User: The target is a calponin-homology (CH) domain-containing protein from Meloidogyne.

Target sequence: MSAPRSVASGVGAAVMNKQASKYNEVEGELLLNWIKKVTGENIAINGTRENFVKQLKDGTLLCKFANKIVPNSITKAQAKPNSTFQYMNNLELFLTFISSQGVPREEQFRAVDLVESRDLYSVCMTLNSLGRILERQGKTHPEQVKSSEILNLGTGDQVRLRV

Starting minibinder sequence: SEEENRRLRERIRRLVKEIKKSGPLEDGDVGPEAQRKIEEAYELFQELEPEDEQEKQVRTMLKNHMNRGDYEAAYYVLFEYFKDQEREYRRSQ

Predicted structure:
Amino acid sequence: MSAPRSVASGVGAAVMNKQASKYNEVEGELLLNWIKKVTGENIAINGTRENFVKQLKDGTLLCKFANKIVPNSITKAQAKPNSTFQYMNNLELFLTFISSQGVPREEQFRAVDLVESRDLYSVCMTLNSLGRILERQGKTHPEQVKSSEILNLGTGDQVRLRV
Amino acid sequence: SEEENRRLRERIRRLVKEIKKSGPLEDGDVGPEAQRKIEEAYELFQELEPEDEQEKQVRTMLKNHMNRGDYEAAYYVLFEYFKDQEREYRRSQ
Repeated sequence: MSAPRSVASGVGAAVMNKQASKYNEVEGELLLNWIKKVTGENIAINGTRENFVKQLKDGTLLCKFANKIVPNSITKAQAKPNSTFQYMNNLELFLTFISSQGVPREEQFRAVDLVESRDLYSVCMTLNSLGRILERQGKTHPEQVKSSEILNLGTGDQVRLRV
Repeated sequence: SEEENRRLRERIRRLVKEIKKSGPLEDGDVGPEAQRKIEEAYELFQELEPEDEQEKQVRTMLKNHMNRGDYEAAYYVLFEYFKDQEREYRRSQ
């Protein structure tokens, strides 16, 4: 693919903004719970936008997650990042791992989408795409939210779905 | 040389500031003049001899973004890198 995920102004910009509004807190909670289970890290898993960003923004948790899936896949992550640049660097290392797992570029978030809270839906899309690949390999995957349950949660406050 | 590297870094830093002054890069809308400046900054960065592992990582990230035509991502890396460098310099004074 030669075109960047970014598009020319106008219609493309409006579509990106609408995608950002699709973030679903139940889906966010399921994804954080998946990451918690895989990493063993003691994190708050509620899917509020605030907590989703708080847990993932600096990239350290996502890099640990990658390393649990494929040991030693990310060896140069900054363990205690203290700047936006260092957050971005960790996230770029994670996205390199994501690419190595076969997630298509058009299904990947950009570091800025998470660091600046521009498009958390794209972050979920990336993690779900990874989950589908890992499921086909007989590995770990997140619990899925059924379409009918997502529709109901658009008006209610169901916190999590368990199988 | 060290002096040549300093001149290259200063030139790149100025290009990044010029892109910032010409307006925000919103939702990936990078105009032709900003694209040209990002390309020049990238080419100059390719000529640098990296001083440390962090600068080597910046070089790699820029190459990946530019190879994909992602000007906004490349600019964001440059902007945040030099912002971080300026903070470290000020702390050392």

All structures and effects on binding here are computed, not measured.

What does the binder mutation Glu80Ala do?

Reply: It comes out behind the starting design in the prediction. Glu80, on binder helix 4, rests against target Thr84, Phe85 and Met88. Alanine no longer reaches Met88, and the binder moves, breaking Tyr76's hydrogen bond to target Glu116. That lost packing may outweigh removing a negative charge near Glu116. The start remains the running best.

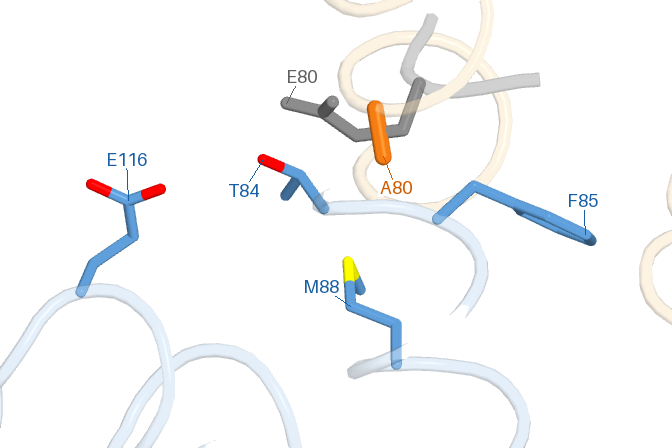
Glu80Ala with target Thr84, Phe85, Met88 and Glu116; old side chains are gray, new ones orange and target residues blue. Here and below, any dashes link polar atoms that lie close in one sampled model; only those that persist from model to model count as bonds in the text.

User: What about Leu25Tyr + Asn64Arg?

Reply: Computed binding goes up, making this the running best. Neither original residue holds a lasting contact. With the binder repositioned, loop residue Tyr25 lies against target Pro4 and Arg5 and hydrogen-bonds to Arg5's backbone. On helix 3, the long, positive Arg64 forms a salt bridge with target Glu92 and a hydrogen bond to Thr96. Either mutation could be responsible.

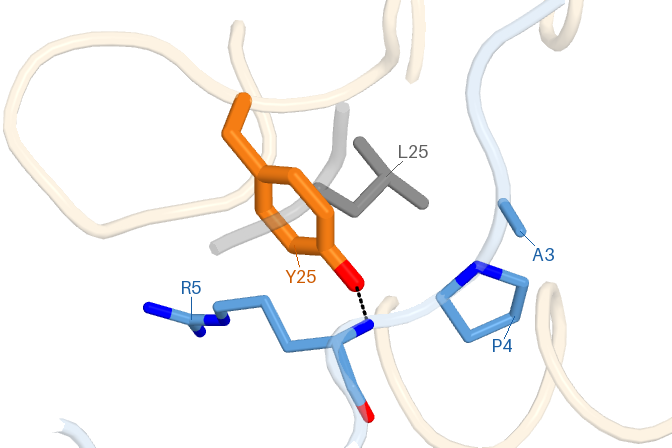
Leu25Tyr with target Ala3, Pro4 and Arg5, the old binder laid onto the new pose.

User: How does Lys20Tyr + Gly23Thr compare with that?

Reply: It underperforms in silico and is dropped. Lys20, on helix 1, touches target Met1 and makes a backbone hydrogen bond with Ser2, which loop residue Gly23 grazes. Neither replacement keeps hold, and Tyr25 loses target Pro4 as the binder moves. A looser grip on the target's N-terminus may be the cost.

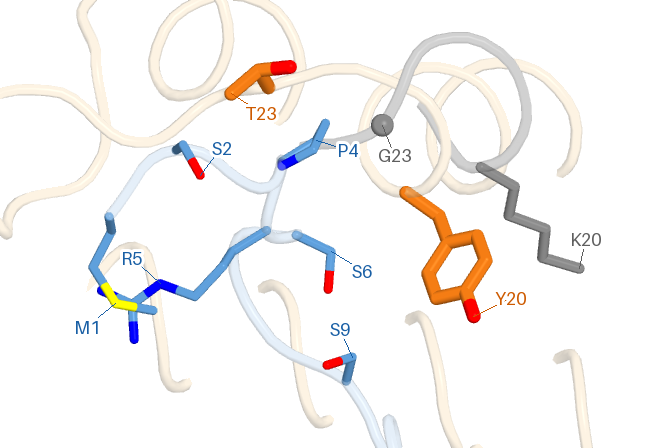
Lys20Tyr + Gly23Thr with target Met1, Ser2, Pro4, Arg5, Ser6 and Ser9.

User: And Lys20His + Val58Met?

Reply: This pair is expected to hurt, so the running best stands. Histidine also gives up Lys20's contacts, and binder Glu72 loses its salt bridge to target Arg5. Met58, on helix 3, meets target Phe85 just as valine does. Suspicion falls on position 20, though it is never changed alone.

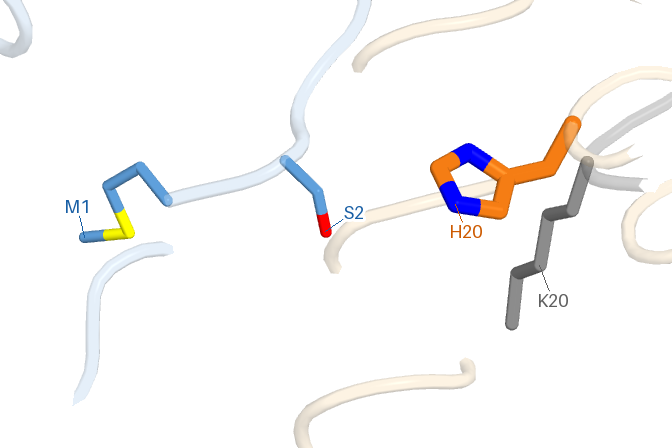
Lys20His with target Met1 and Ser2.

User: What happens with His65Asn?

Reply: Computed binding is about level, and the mutation is not kept. His65, on helix 3, hydrogen-bonds to target Glu92, whereas the shorter asparagine only brushes Arg110. Binder Met61 gains contact with target Met88, which may compensate.

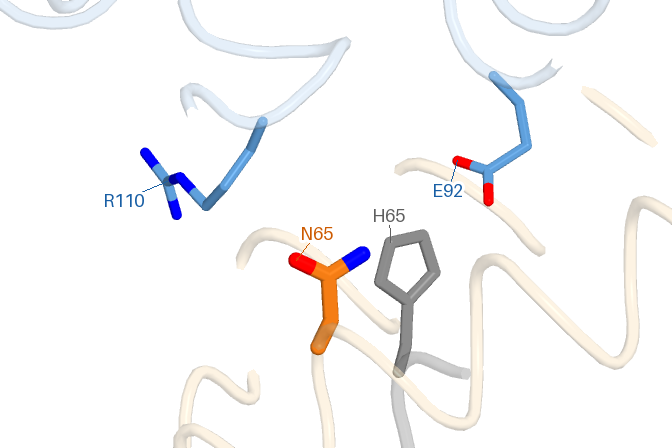
His65Asn with target Glu92 and Arg110.

User: How does Arg68Leu + Glu72Trp fare?

Reply: The prediction hardly changes, nor does the running best. Arg68, on helix 3, lies against the like-charged target Arg105; leucine moves to Arg110. On helix 4, Glu72's salt bridges to target Arg5 and Arg118 give way to tryptophan contacts with Ala8, Val11, Glu116 and Arg118. In this altered pose, broad packing seems to substitute for charge pairing.

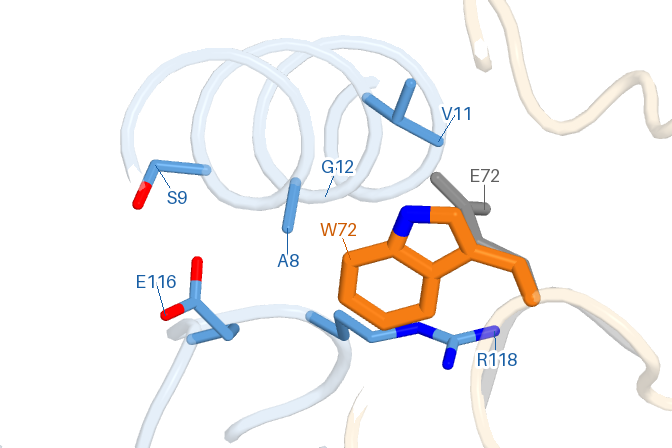
Glu72Trp with target Ala8, Ser9, Val11, Gly12, Glu116 and Arg118, the old binder laid onto the new pose.

User: What does Phe79Leu do?

Reply: It ties in silico and is left out. The Phe79 ring on helix 4 covers target Ala3 and Pro4, while leucine just skims Gly10. The binder resettles, and its Asp27 and Asp29 form salt bridges with target Arg5, possibly offsetting the loss.

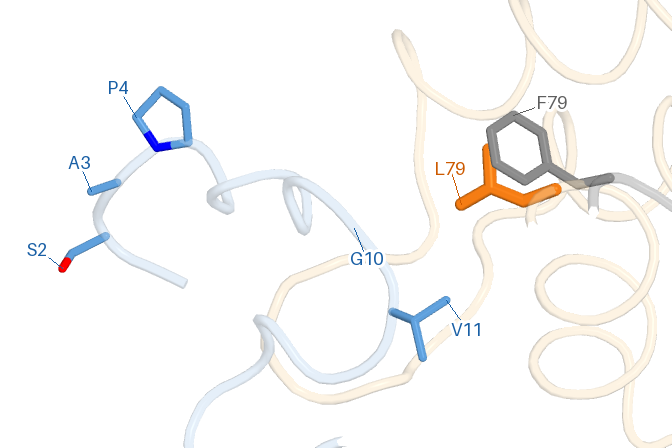
Phe79Leu with target Ser2, Ala3, Pro4, Gly10 and Val11.

User: And Tyr75Trp + Tyr76Phe?

Reply: The calculation has no real preference, so neither is adopted. Both sit on helix 4. Tryptophan loses Tyr75's contact with target Pro4 and its hydrogen bond to Ser2's backbone. Phe76 keeps target Met88 and Val112 but lacks the hydroxyl that bonds to Glu116. Those hydrogen bonds appear dispensable in this combination.

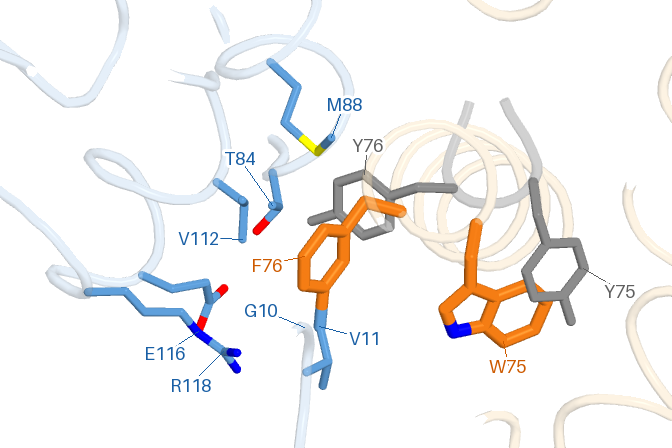
Tyr75Trp + Tyr76Phe with target Gly10, Val11, Thr84, Met88, Val112, Glu116 and Arg118.

User: What about Tyr25Phe + Asp84Glu?

Reply: This design is disfavored by the calculation and set aside. Without a hydroxyl, Phe25 lets go of target Pro4 and Arg5. Glu84, on helix 4, keeps aspartate's contacts with target Ser83 and Phe85 and adds a hydrogen bond to Gln86. The loop's lost hold is the likelier cause, though the pair leaves that open.

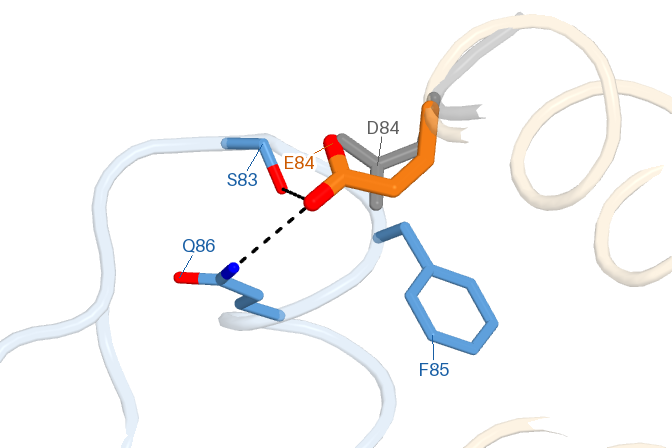
Asp84Glu with target Ser83, Phe85 and Gln86.

User: How does Glu72Ala + Arg87Glu turn out?

Reply: It falls far behind in the prediction and is discarded. No reliable binding arrangement emerges, so the new contacts are unknown. Alanine cannot make Glu72's salt bridges to target Arg5 and Arg118, or supply tryptophan's bulk. Reversing the charge of Arg87, on helix 4, also replaces a hydrogen-bond partner of target Asn82. Both may contribute.

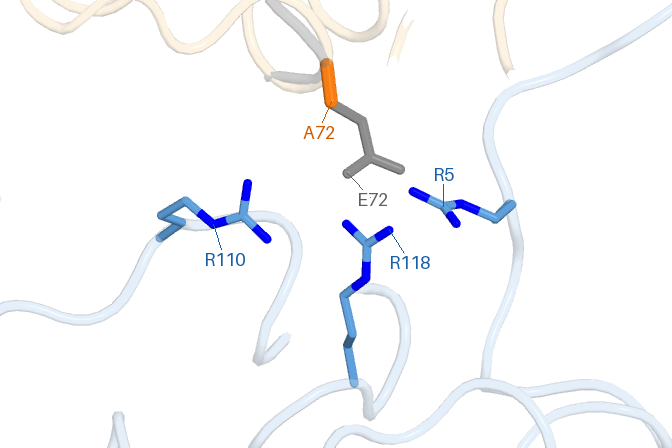
Glu72Ala with target Arg5, Arg110 and Arg118, the variant laid onto the earlier design's pose.

User: What is the effect of Lys21Ala + Gln54Leu?

Reply: Computed binding goes down, and the running best stays. Position 21, on helix 1, has no stable contact either way, and Leu54, on helix 3, touches target Phe85 as glutamine does. These contacts don't explain the drop, although the binder moves and loses hydrogen bonds from Tyr25 and Arg64.

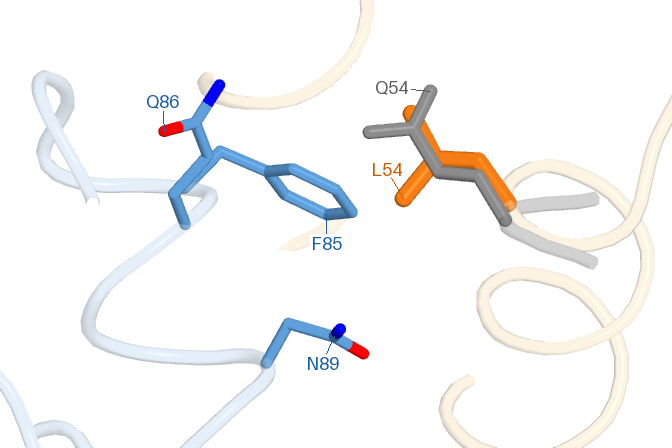
Gln54Leu with target Phe85, Gln86 and Asn89.

User: And Arg68Leu + Tyr75Met?

Reply: The pair underperforms in silico and is not retained. Leu68 stays against target Arg105 without the charge repulsion, but Met75 loses tyrosine's hold on target Ser2 and Pro4. Binder Tyr25 also detaches as the pose changes. Both positions change in other designs without a net penalty, so the cause is uncertain.

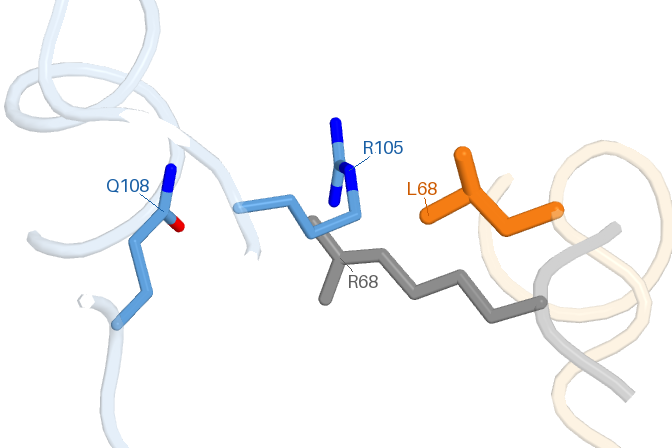
Arg68Leu with target Arg105 and Gln108.

User: What does Glu80Lys do?

Reply: It is expected to hurt badly, and Glu80 stays. Glutamate lies against target Thr84, Phe85 and Met88; with lysine, the binder cannot be placed with any certainty. A positive charge might seem suited to nearby target Glu116, but this position apparently accommodates lysine poorly, for reasons the contacts don't reveal.

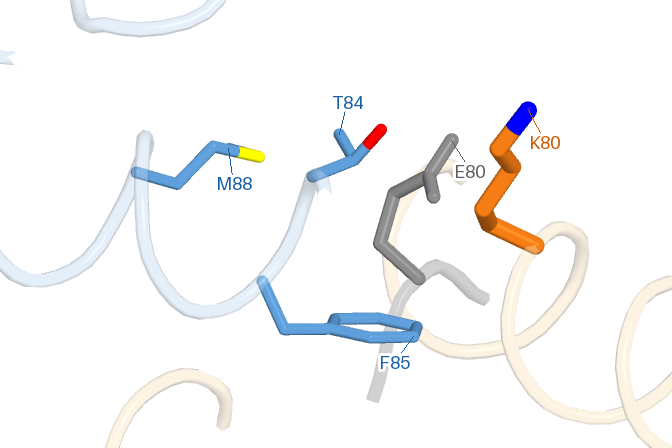
Glu80Lys with target Thr84, Phe85 and Met88.

User: How about Tyr75Trp + Arg87Tyr?

Reply: It comes out behind in the prediction, leaving the running best unchanged. Tyr75's contacts with target Ser2 and Pro4 vanish, as does Arg87's hydrogen bond to target Asn82, and neither new ring finds a partner. Trp75 is tolerated alongside Phe76, which hints at position 87, but that design loses the Asn82 bond too.

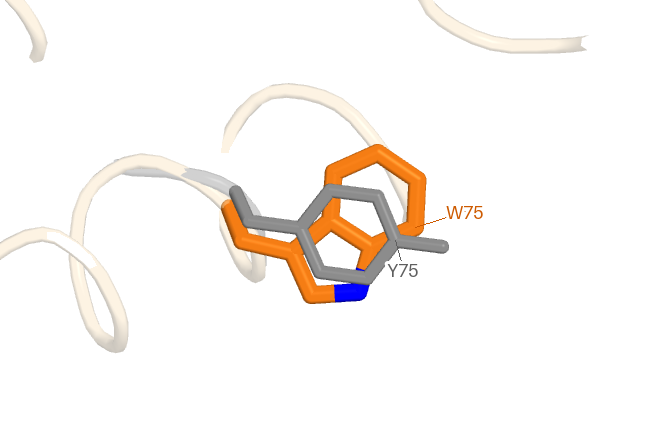
Tyr75Trp, the old binder laid onto the new pose, with no target residue close enough to draw.

User: What happens with His65Asn + Tyr76Lys?

Reply: This design is favored by the calculation and becomes the running best. Asn65 again gives up target Glu92 and grazes Arg110. Binder Lys76 keeps tyrosine's contacts with target Pro4 and Val112, loses Met88, and turns the hydrogen bond with Glu116 into a salt bridge. His65Asn alone is neutral, so lysine probably drives the gain, its hydrocarbon stem suiting Val112 and its charged tip Glu116.

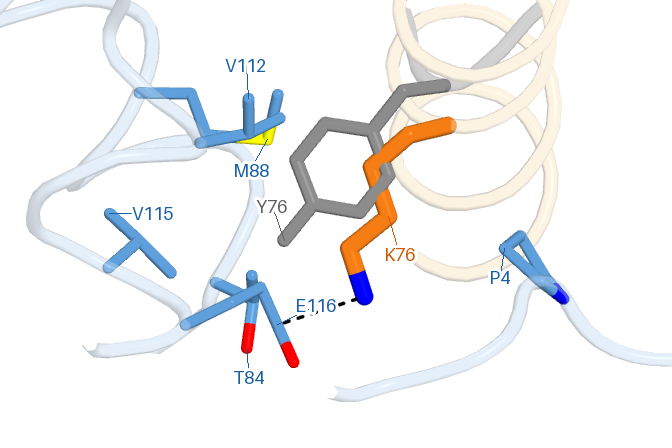
Tyr76Lys with target Pro4, Thr84, Met88, Val112, Val115 and Glu116.

User: And Ala73Val on top of that?

Reply: It outperforms the running best in silico and takes its place. On helix 4, Ala73 touches target Val112, while the larger valine leans on Arg110. The binder repositions: Asn65 hydrogen-bonds to target Glu92, Glu72 pairs with target Arg110, and Tyr25 releases the target's N-terminus. A closer fit around Arg110 plausibly outweighs that loss.

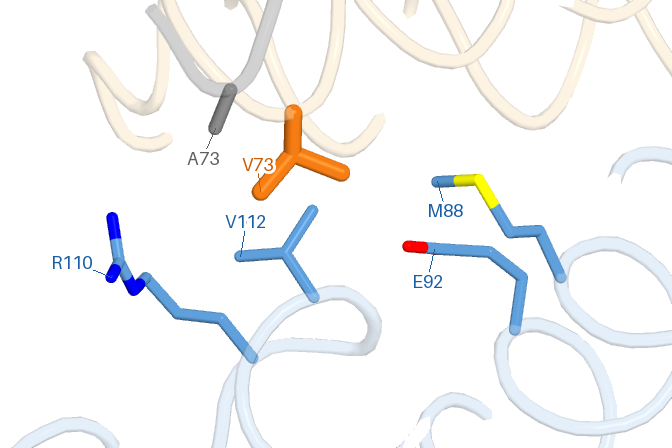
Ala73Val with target Met88, Glu92, Arg110 and Val112.

User: What about Met61Gln + Glu80Leu?

Reply: Computed binding drops, so both are left out. Met61, on helix 3, spans target Phe85, Asn89 and Glu92, but the more polar glutamine keeps only Glu92. Leu80 retains glutamate's contacts with target Thr84 and Phe85. Losing methionine's nonpolar contact with Phe85 is a plausible cause, though not an isolated one.

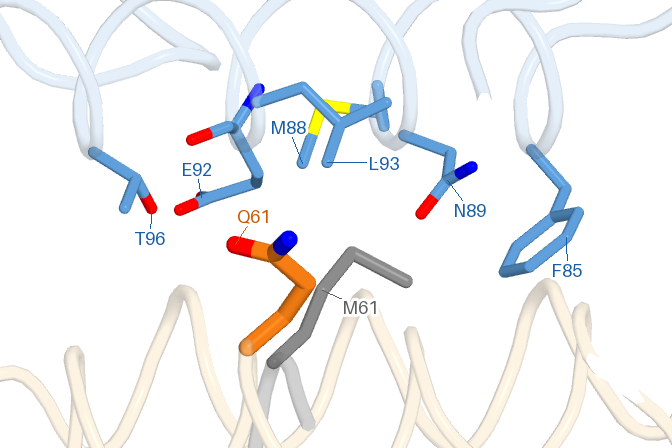
Met61Gln with target Phe85, Met88, Asn89, Glu92, Leu93 and Thr96.

User: How does Val77Ile + Glu80Ala do?

Reply: It draws level in the prediction and is not carried forward. Val77, on helix 4, only skirts target Phe85 and Met88, while isoleucine reaches Glu92. Ala80 keeps target Thr84 and Phe85. Glu80 no longer meets Met88 in the running best, so shortening it may cost less than before, or isoleucine may compensate.

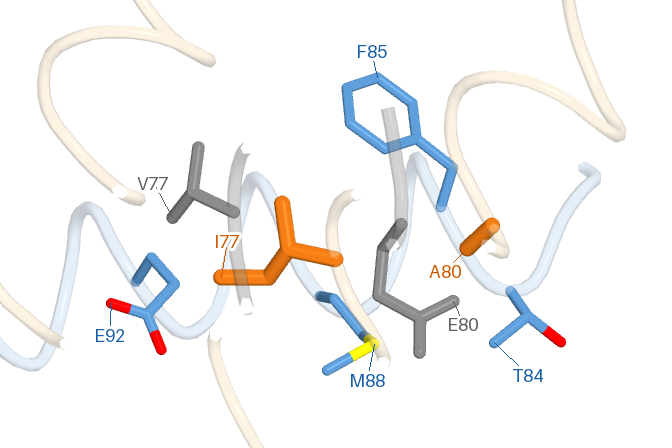
Val77Ile + Glu80Ala with target Thr84, Phe85, Met88 and Glu92.

User: Which design is best overall?

Reply: The one carrying Leu25Tyr + Asn64Arg + His65Asn + Ala73Val + Tyr76Lys. It comes out far ahead of the start in the prediction, with a confidently modelled interface.

Final sequence: SEEENRRLRERIRRLVKEIKKSGPYEDGDVGPEAQRKIEEAYELFQELEPEDEQEKQVRTMLKRNMNRGDYEVAYKVLFEYFKDQEREYRRSQ

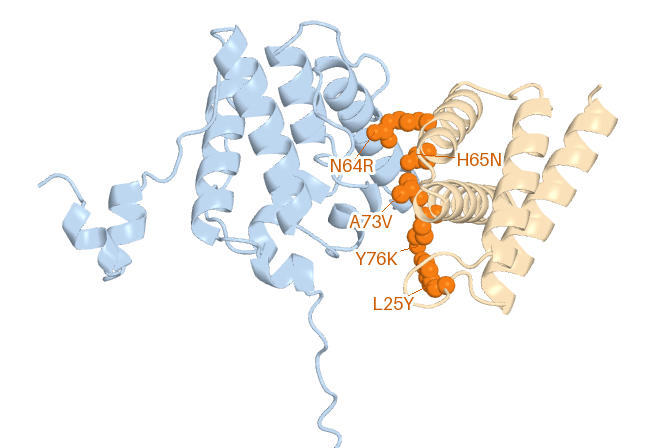
The whole final complex, with the target pale blue, the binder pale orange and side chains that differ from the start as orange spheres.

User: What does this target want from a binder?

Reply: The predictions favor an interface carried by binder helices 3 and 4. Target Phe85 is surrounded by binder Gln54, Val58, Met61, Glu80 and Tyr81, with a long, nonpolar side chain seemingly preferred at 61. Binder Gln57 and Asp84 add hydrogen bonds to target Asn89 and Ser83.

Around that patch, the calculation favors complementary charges: binder Arg64 against target Glu92, supported by polar Asn65; binder Lys76 across target Met88 and Val112 to Glu116; and binder Glu72 between target Arg110 and Arg118. A small branched residue, valine, suits position 73 beside target Arg110. Contacts with the target's N-terminus seem to matter in earlier designs, but they come and go, and the final one does without them.

The clearest things to avoid, by the predictions, are lysine at binder position 80 and the pairing of Glu72Ala with Arg87Glu. Replacing Lys20 or making position 61 polar also looks unfavorable, though that evidence comes only from paired mutations.